The target is an Mth938-like domain-containing protein, shown here as a sequence that may be just one domain of it.

Target sequence: MIDSYSFGRIVIDGKTYTSDVIIYPDNVNDCWWRKSGHLLQNEDLTDVIQYNPEVLIVGTGDNGLMKVPNDTKQFLESKGIELISEETRKACDIYNKLKGRRKVVAAFHLTC

The site spans helices (including Glu77, Ser78, Lys90, Asp93, Ile94, Lys97 and Leu98), strand residues (including Glu82 and Ile84) and loops (including Asn52, Glu54, Gly80, Arg101 and Arg102). The binder is an antibody Fv, with heavy chain (HC) and light chain (LC) each numbered sequentially.

Starting design: VH: QVQLQQSDAELVKPGASVKISCKASGYTFTQQPIHWAKQKPEQGLEWIGYIKPKDGDTKYNEKFKGKATLTADKSSSTAYMQLNSLTSEDSAVYFCKRGLLAHWGQGTTLTVSS VL: DIQMTQSPASLSVSVGETVTITCRASENIEDLLAWYQQKQGKSPQLLVYAADYLKDGVPSRFSGSGSGTQYSLKINSLQSEDFGSYYCQHSVRYPYTFGGGTRLEIK

In silico complex, binder last:
């Protein structure tokens, strides 16, 4: 359950995180790092692909500046993973609506 | 590109059975449930149920229990819906659909005629 | 089963007008509501999911709103390609029932 989000700060199940996160059903990876800070590439999602969720929710930052390129979208589509990409505030909302109903993983950029 | 290709239109007599297919391509078939819906001419849509191809798990609208049987063949990436004991009430277009973001098959028209 | 009451059943309007279609659920559906467009002879196409999230590629003249038991689809500045049928569907619990539909016709 995402309790709150603001620029650079997210509270998940009562715990505060200040770095980019990947949220799995059973745990949170609070050490998520990308090769390019504003570009989500296939190599940034290796552990997500191995987990094999039904839905990946990508939060593209408070201002939506992280880009999801077409080759990343096509790769996820070929794996049958439905991609929802929104500004992180909106991505938090849809995550809370879908968790527990679908096998969902969330990958959130918390700042710009 | 995700595609759901359904089998051709069917014309059948009352009392018969029919098996409608939904072949998936462009993605890993076992990753998403396949839902089925019925649409009678000039009428709305009805949800029939779903199947999870990975393990065969199904849920049915109570209205369609005993009428519809949902199966999936992982080796051919194809979902099936069998309709039994057909009557004129079963004449409709039937759709398969994948996922939350809604990739639909093209529909299969079933006509039950004496 | 959750009853989905959709209104109006049909509507004749001119290009350029603004249209609102409503969907009432018999109980709270927690914003888990989709809107579909279906043109004659075609499969339904998703417009809106989770009450107010526009599917990628859907024109911004479409918008969804509502909460609880009351939901709406709004089409601003109607275009000729928007004529057809519209359906809501909830996904809060089985069975995932549809609204009865709204046929949108050229006046």
């Amino acid at each position: 359950m995402i309790d709150s989000y603001s620029f650079g700060r997210i509270v998940i199940d009562g715990k505060t995180y200040t770095s980019d996160v990947i949220i799995y059903p059973d745990n949170v990876n609070d050490c998520w790092w990308r090769k390019s800070g504003h570009l989500l590439q296939n190599e940034d999602l290796t552990d997500v692909i191995q987990y094999n969720p039904e839905v990946l929710i990508v939060g593209t930052g408070d201002n939506g500046l992280m880009k999801v390129p077409n080759d990343t979208k096509q790769f996820l589509e070929s794996k049958g993973i439905e991609l929802i990409s929104e500004e992180t505030r909106k991505a938090c909302d849809i995550y809370n609506k879908l968790k527990g109903r679908r096998k969902v993983v969330a990958a959130f950029h918390l700042t710009c | 590109q995700v595609q759901l290709q359904q089998s051709d239109a069917e014309l059948v007599k009352p009392g018969a059975s029919v098996k409608i297919s939904c072949k998936a391509s462009g993605y890993t078939f076992t990753q998403q449930p396949i839902h089925w819906a019925k649409q009678k001419p000039e009428q709305g849509l009805e949800w029939i149920g779903y199947i999870k191809p990975k393990d065969g798990d199904t849920k049915y609208n109570e209205k369609f229990k005993g009428k519809a049987t949902l199966t999936a063949d992982k080796s051919s990436s194809t979902a099936y819906m069998q309709l039994n004991s057909l009557t004129s009430e079963d004449s409709a277009v039937y759709f398969c659909k994948r996922g939350l973001l809604a990739h639909w098959g093209q529909g299969t028209t079933l006509t039950v005629s004496s | 089963d959750i009853q989905m009451t959709q209104s109006p059943a049909s509507l004749s309007v001119s290009v350029g007008e603004t249209v609102t279609i409503t969907c009432r659920a018999s109980e709270n559906i927690e914003d888990l509501l989709a809107w579909y467009q279906q043109k004659q002879g075609k499969s339904p196409q998703l417009l809106v999911y989770a009450a107010d999230y526009l599917k990628d590629g859907v024109p911004s003249r479409f918008s969804g709103s509502g909460s609880g038991t009351q939901y709406s689809l709004k089409i601003n500045s109607l275009q000729s390609e928007d004529f057809g049928s519209y359906y809501c569907q909830h996904s809060v619990r089985y069975p995932y029932t549809f609204g009865g539909g709204t046929r949108l016709e050229i006046k």

All structures and binding effects here are model predictions, and experiments might show something different. Each step mutates the running best, initially the starting design, and is compared with it.

What happens when LC Ser91→Arg is introduced in CDR-L3?

Predicted affinity decreases sharply, and the starting design remains the running best. The serine only grazes target Arg101, while the mutant cannot be placed on the target with confidence. A long, positive side chain may be unwelcome near that arginine, though no modelled contact confirms this.

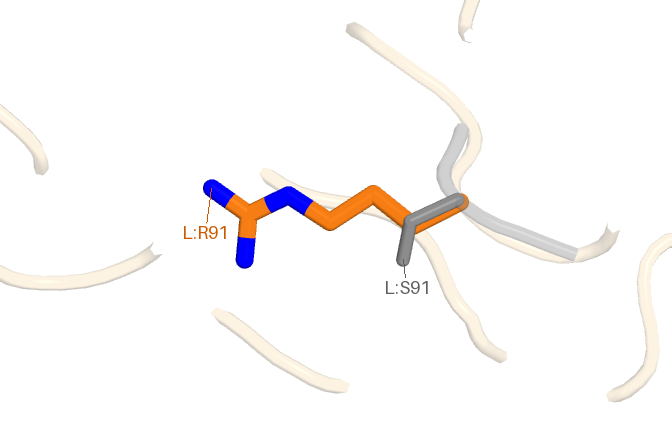
LC Ser91→Arg is overlaid on the earlier pose with no target residue near enough to draw; close-ups show old side chains in gray, new ones in orange and target residues in blue. Dashes in these pictures mark polar contacts in a single prediction; some don't hold up in repeat predictions, and the text doesn't count them.

How does HC Gly99→Leu in CDR-H3 fare?

It is predicted to be very harmful and is dropped. The glycine lies at the edge of contact with target Glu82 and Arg102, and leucine leaves no reliable binding pose. The loop may need glycine's small size or its backbone freedom.

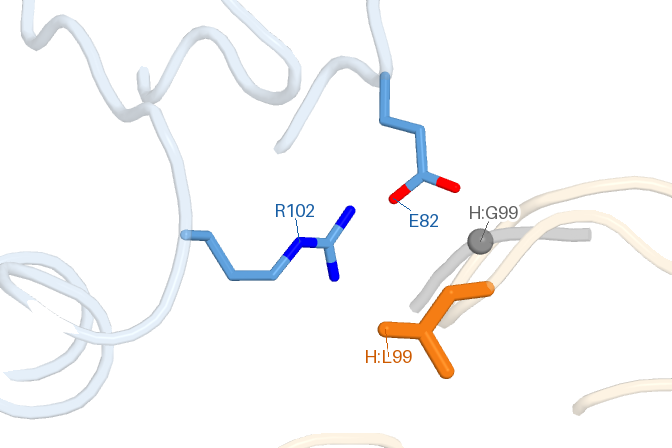
HC Gly99→Leu is shown with target Glu82 and Arg102.

What does HC Pro33→Glu do in CDR-H1?

This mutation is predicted to boost binding and gives a new running best. Neither residue makes a lasting contact with the target. Elsewhere, HC Leu101 comes to rest against target Ile84, and LC Tyr53 loses a hydrogen bond to the backbone of target Lys90. Removing the rigid proline may let the loops settle differently, but the contacts offer no direct explanation.

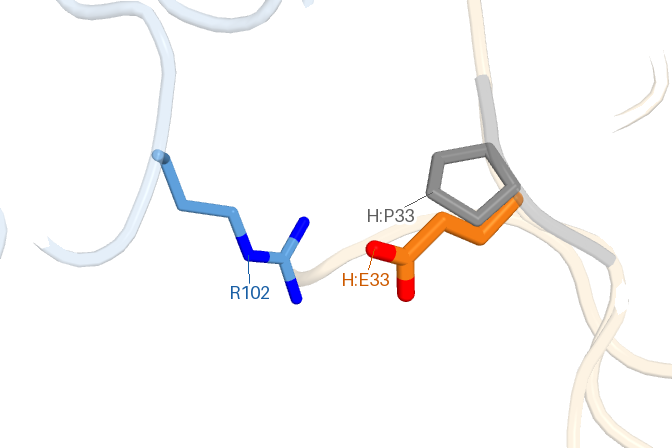
HC Pro33→Glu is shown with target Arg102.

What follows from HC Leu100→Ala in CDR-H3?

Affinity is expected to fall steeply, so leucine stays. It lies against target Leu98 and makes a backbone hydrogen bond with target Glu82, whereas the alanine variant has no dependable pose. Alanine could form the same backbone bond, so the likely loss is the side chain's hydrophobic bulk.

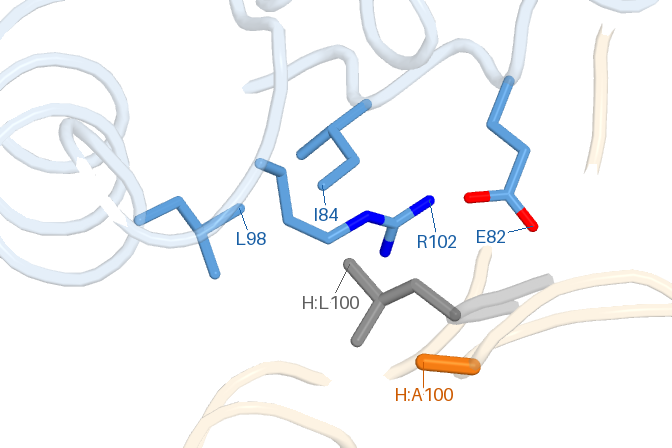
HC Leu100→Ala is shown with target Glu82, Ile84, Leu98 and Arg102.

How does the design respond to HC Gln32→Leu in CDR-H1?

Predicted affinity increases, and the mutation joins the running best. Glutamine hydrogen-bonds to the backbone of target Glu54 and Gly80 and touches target Glu82. Leucine gives up those bonds and fits against all three residues. HC Glu33 now forms a salt bridge with target Arg102, which HC Leu100 also reaches.

In exchange, HC Gln31 loses its bond to the backbone of target Asn52, and HC Arg98 its salt bridge with target Glu82. Close packing and the new grip on target Arg102 seem to outweigh these polar losses.

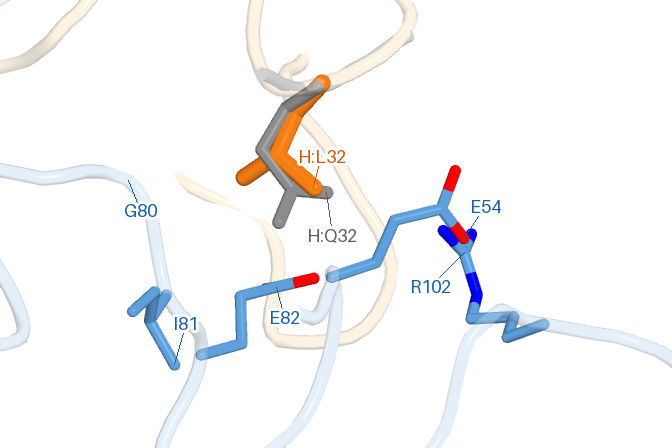
HC Gln32→Leu is shown with target Glu54, Gly80, Ile81, Glu82 and Arg102.

What is the joint effect of HC Tyr27→Arg, HC Leu100→Thr and LC Asp31→Ser?

The set is predicted to diminish binding greatly and is discarded. Beforehand, HC Tyr27 in CDR-H1 covers target Ser78 and Gly80, HC Leu100 meets target Glu82, Leu98 and Arg102, and LC Asp31 in CDR-L1 pairs with target Lys97. Afterward, the pose is uncertain. A ring, a hydrophobic side chain and a negative charge vanish together, so none can be singled out.

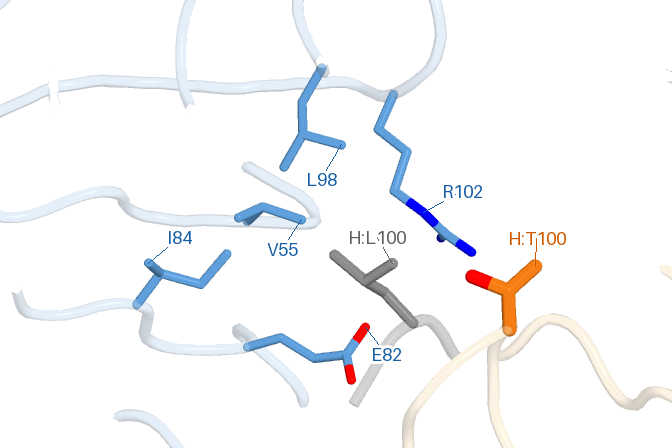
HC Leu100→Thr is overlaid on the earlier pose, with target Val55, Glu82, Ile84, Leu98 and Arg102.

What about combining LC Leu32→Tyr in CDR-L1 with LC Ala50→Tyr and LC Tyr53→Arg in CDR-L2?

Together they are expected to reduce affinity severely, and none is kept. In the running best, LC Leu32 leans on target Arg101 and LC Ala50 brushes target Lys97. LC Tyr53 rests on target Lys90 and Ile94 and hydrogen-bonds to target Asp93. The variant yields no trustworthy complex. Crowding by the new rings and repulsion between arginine and the target's lysines are both possible, but this step cannot separate them.

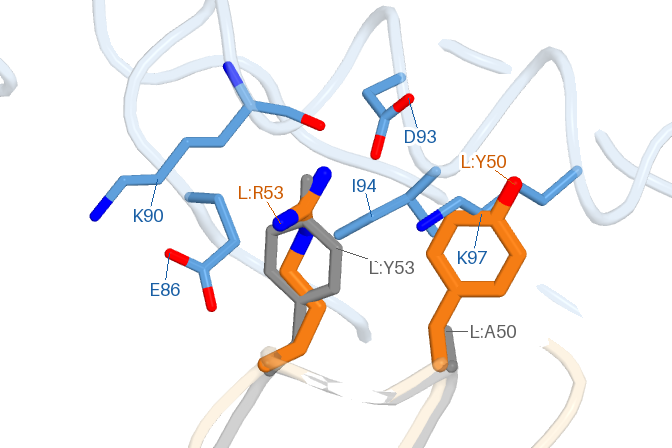
LC Tyr53→Arg and LC Ala50→Tyr are overlaid on the earlier pose, with target Glu86, Lys90, Asp93, Ile94 and Lys97.

Where does HC Tyr27→Phe lead?

It leads to a large decrease in predicted affinity, and tyrosine is retained. Tyrosine sits snugly against target Ser78 and Gly80, while phenylalanine only skims these and target Glu77. HC Thr28 gains contacts with target Ser78 and Lys79, but HC Leu100 loses target Arg102, and HC Glu33 ends up near the like-charged target Glu54. Only a hydroxyl is removed, which suggests that it helps seat CDR-H1.

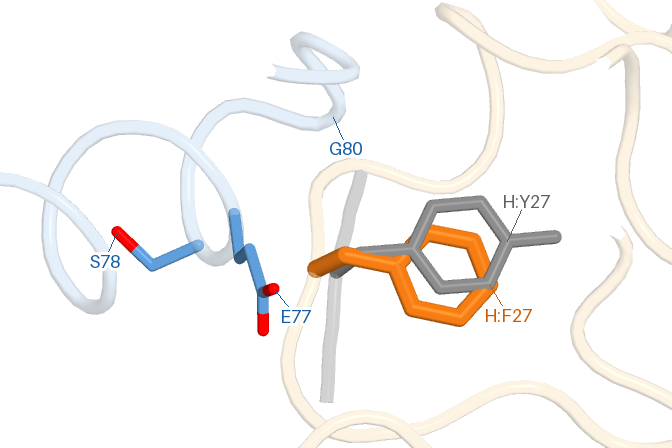
HC Tyr27→Phe is shown with target Glu77, Ser78 and Gly80.

What comes of LC Val92→Tyr in CDR-L3?

It is predicted to be harmless but no real gain, so valine stays. Both residues hydrogen-bond to target Arg101 through their backbone, which needs no particular side chain. LC Ser91 gains a backbone bond to that arginine while LC Glu30 loses its salt bridge with it, and these shifts may cancel.

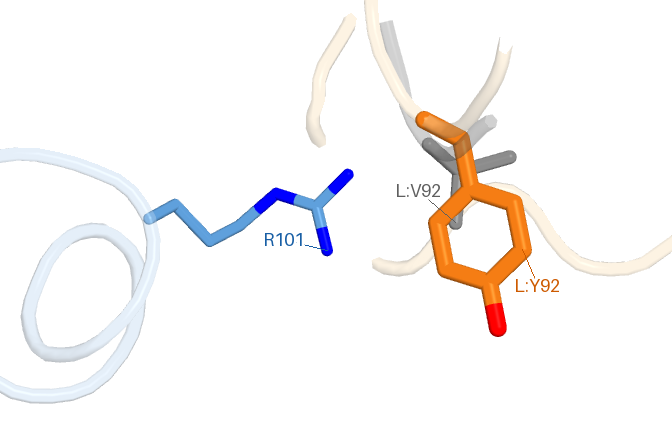
LC Val92→Tyr is shown with target Arg101.

How does the framework mutation LC Tyr49→Met turn out?

It is predicted to be strongly harmful and is not adopted. Tyrosine lies against target Ile84, and with methionine the binder has no convincing placement. Methionine is hydrophobic too, but its flexible chain may be a poor substitute for a broad, rigid ring.

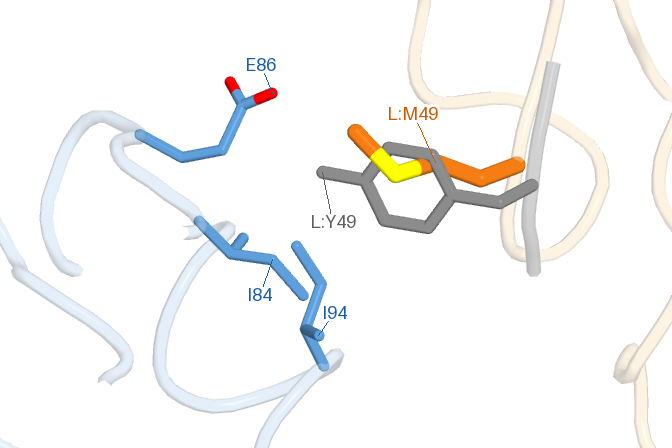
LC Tyr49→Met is overlaid on the earlier pose, with target Ile84, Glu86 and Ile94.

What do HC Asp55→Asn, HC Leu100→Tyr and LC Ser91→Asp do together?

They are expected to enhance affinity, and all three enter the running best. HC position 55, in CDR-H2, has no persistent target contact before or after. HC Tyr100 keeps leucine's backbone bond to target Glu82 and its packing with target Leu98 and Arg102. LC Asp91, like serine, only grazes target Arg101, and LC Tyr49 gains contact with target Ile94.

A larger side chain at HC 100 and a negative charge at LC 91 would fit the earlier results with alanine and arginine. Still, the contacts change little, and no single mutation can take the credit.

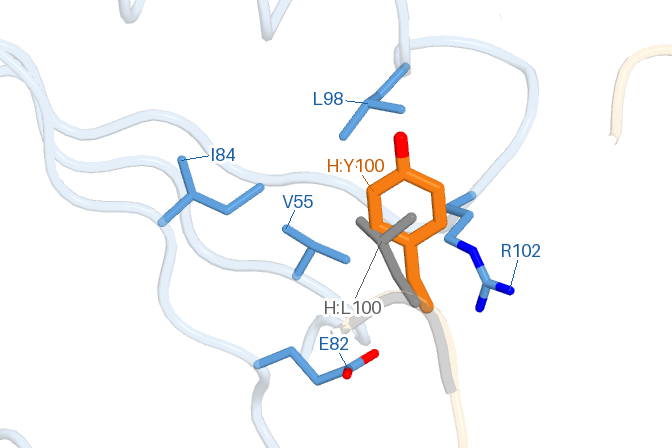
HC Leu100→Tyr is shown with target Val55, Glu82, Ile84, Leu98 and Arg102.

What does LC Val92→Tyr do in this new background?

Predicted affinity is essentially unchanged, and valine is kept. Tyrosine preserves the backbone bond to target Arg101 and now also lies against that residue, but LC Tyr49 loses touch with target Ile94. The added contact appears to bring no net benefit.

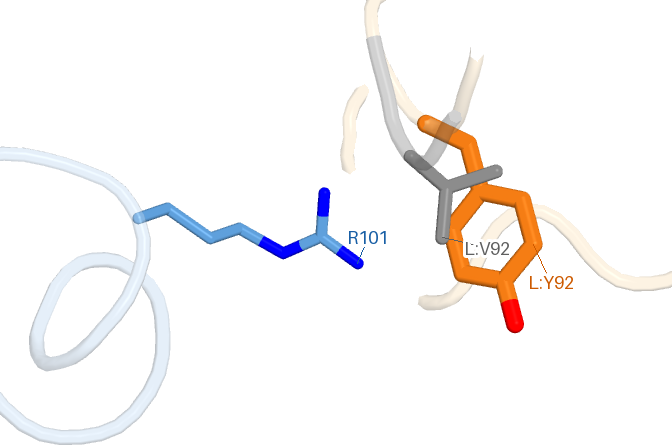
LC Val92→Tyr is shown in the updated design with target Arg101.

What is the result of LC Asp52→Ala in CDR-L2?

The mutation is predicted to be helpful and is carried forward. Aspartate forms a salt bridge with target Lys97 but also sits close to the negative target Asp93. Alanine makes no sustained contact with the target. Relieving the repulsion is probably worth more than the bridge, especially as LC Asp31 already pairs with that lysine.

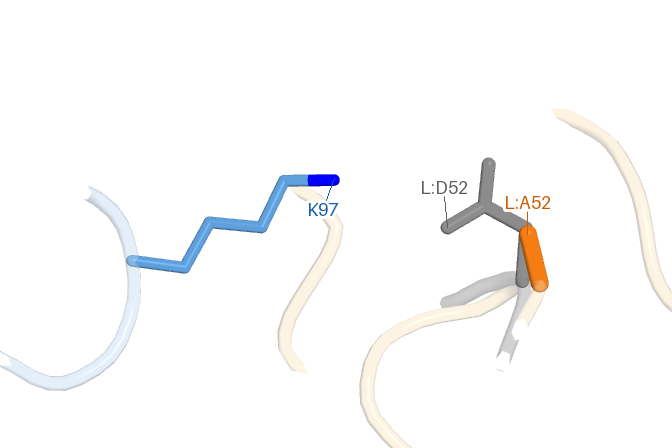
LC Asp52→Ala is shown with target Lys97.

How do HC Gly26→Ser, HC Leu101→Arg and LC Tyr49→Phe fare as a group?

Predicted affinity decreases substantially, so the running best stands. In CDR-H1, serine skims target Glu77 and Ser78 just as glycine does. In CDR-H3, arginine keeps leucine's backbone bond to target Glu82 and its packing with target Glu82 and Ile84, and adds a hydrogen bond to the backbone of target Leu83. LC Phe49 still meets target Ile84 and Ile94, while LC Asp56 loses a salt bridge with target Lys73.

Such modest changes hardly explain so large a drop. Burying arginine's charge beside an isoleucine could be costly, but that mutation is not tested alone.

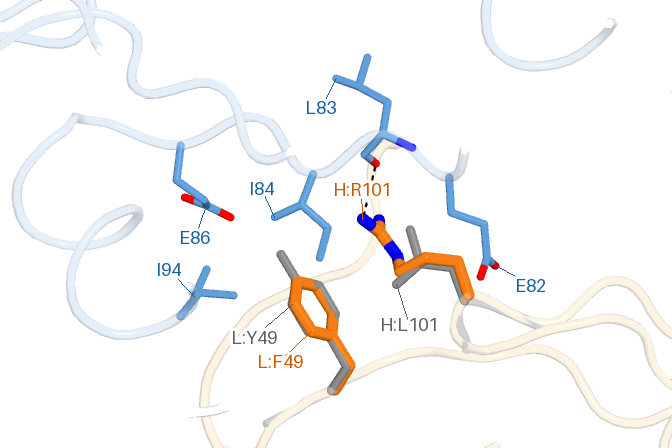
HC Leu101→Arg and LC Tyr49→Phe are shown with target Glu82, Leu83, Ile84, Glu86 and Ile94.

What happens with LC Asp31→Glu?

It is predicted to be about neutral, and aspartate remains. Both side chains lie along target Lys97 and form a salt bridge with it. The flexible lysine can presumably accommodate either length of acid.

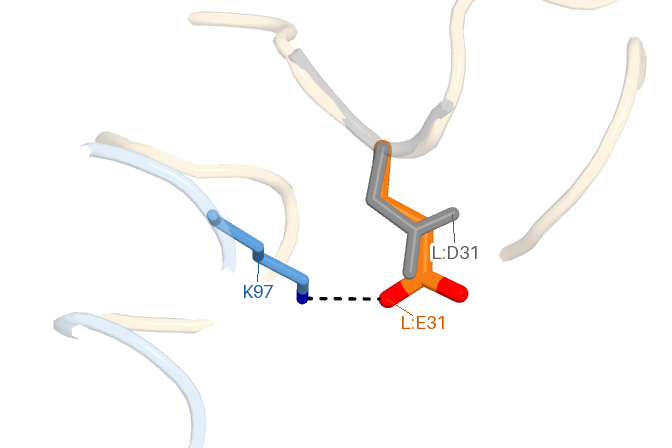
LC Asp31→Glu is shown with target Lys97.

And with LC Asp31→Tyr?

This mutation is expected to reduce affinity and is set aside. Tyrosine still touches target Lys97 but cannot form the salt bridge, and neighboring LC Glu30 loses its own bridge to target Arg101. Taken with the glutamate result, this suggests that charge matters here beyond simple contact.

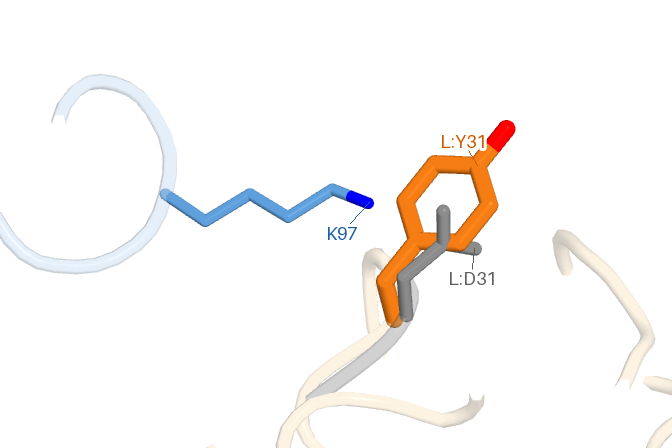
LC Asp31→Tyr is shown with target Lys97.

The overall best design carries HC Gln32→Leu, Pro33→Glu, Asp55→Asn and Leu100→Tyr, together with LC Asp52→Ala and Ser91→Asp. Its predicted binding is far better than the starting design's, and its interface is modelled with confidence.

Final design: VH: QVQLQQSDAELVKPGASVKISCKASGYTFTQLEIHWAKQKPEQGLEWIGYIKPKNGDTKYNEKFKGKATLTADKSSSTAYMQLNSLTSEDSAVYFCKRGYLAHWGQGTTLTVSS VL: DIQMTQSPASLSVSVGETVTITCRASENIEDLLAWYQQKQGKSPQLLVYAAAYLKDGVPSRFSGSGSGTQYSLKINSLQSEDFGSYYCQHDVRYPYTFGGGTRLEIK

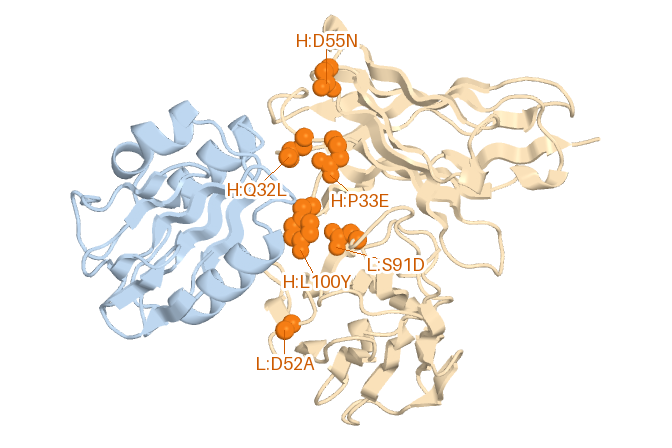
The whole final complex is shown with the target in pale blue, the binder in pale orange and the side chains that differ from the start as orange spheres.

For this target, the predictions favor a CDR-H3 whose backbone hydrogen-bonds to target Glu82, with glycine at HC 99, a bulky leucine or tyrosine at HC 100 against target Leu98 and Arg102, and leucine at HC 101 against target Ile84. They favor tyrosines at LC 49 and 53 over target Ile84 and Ile94, and tyrosine at HC 27 and leucine at HC 32 around target Gly80. Acidic side chains suit the target's positive residues, with HC 33 facing target Arg102, LC 30 facing target Arg101 and LC 31 facing target Lys97. LC 92 bonds through its backbone and accepts valine or tyrosine.

The predictions argue against an acid at LC 52 beside target Asp93, arginine at LC 91, leucine at HC 99, alanine at HC 100, phenylalanine at HC 27, methionine at LC 49 and losing the negative charge at LC 31.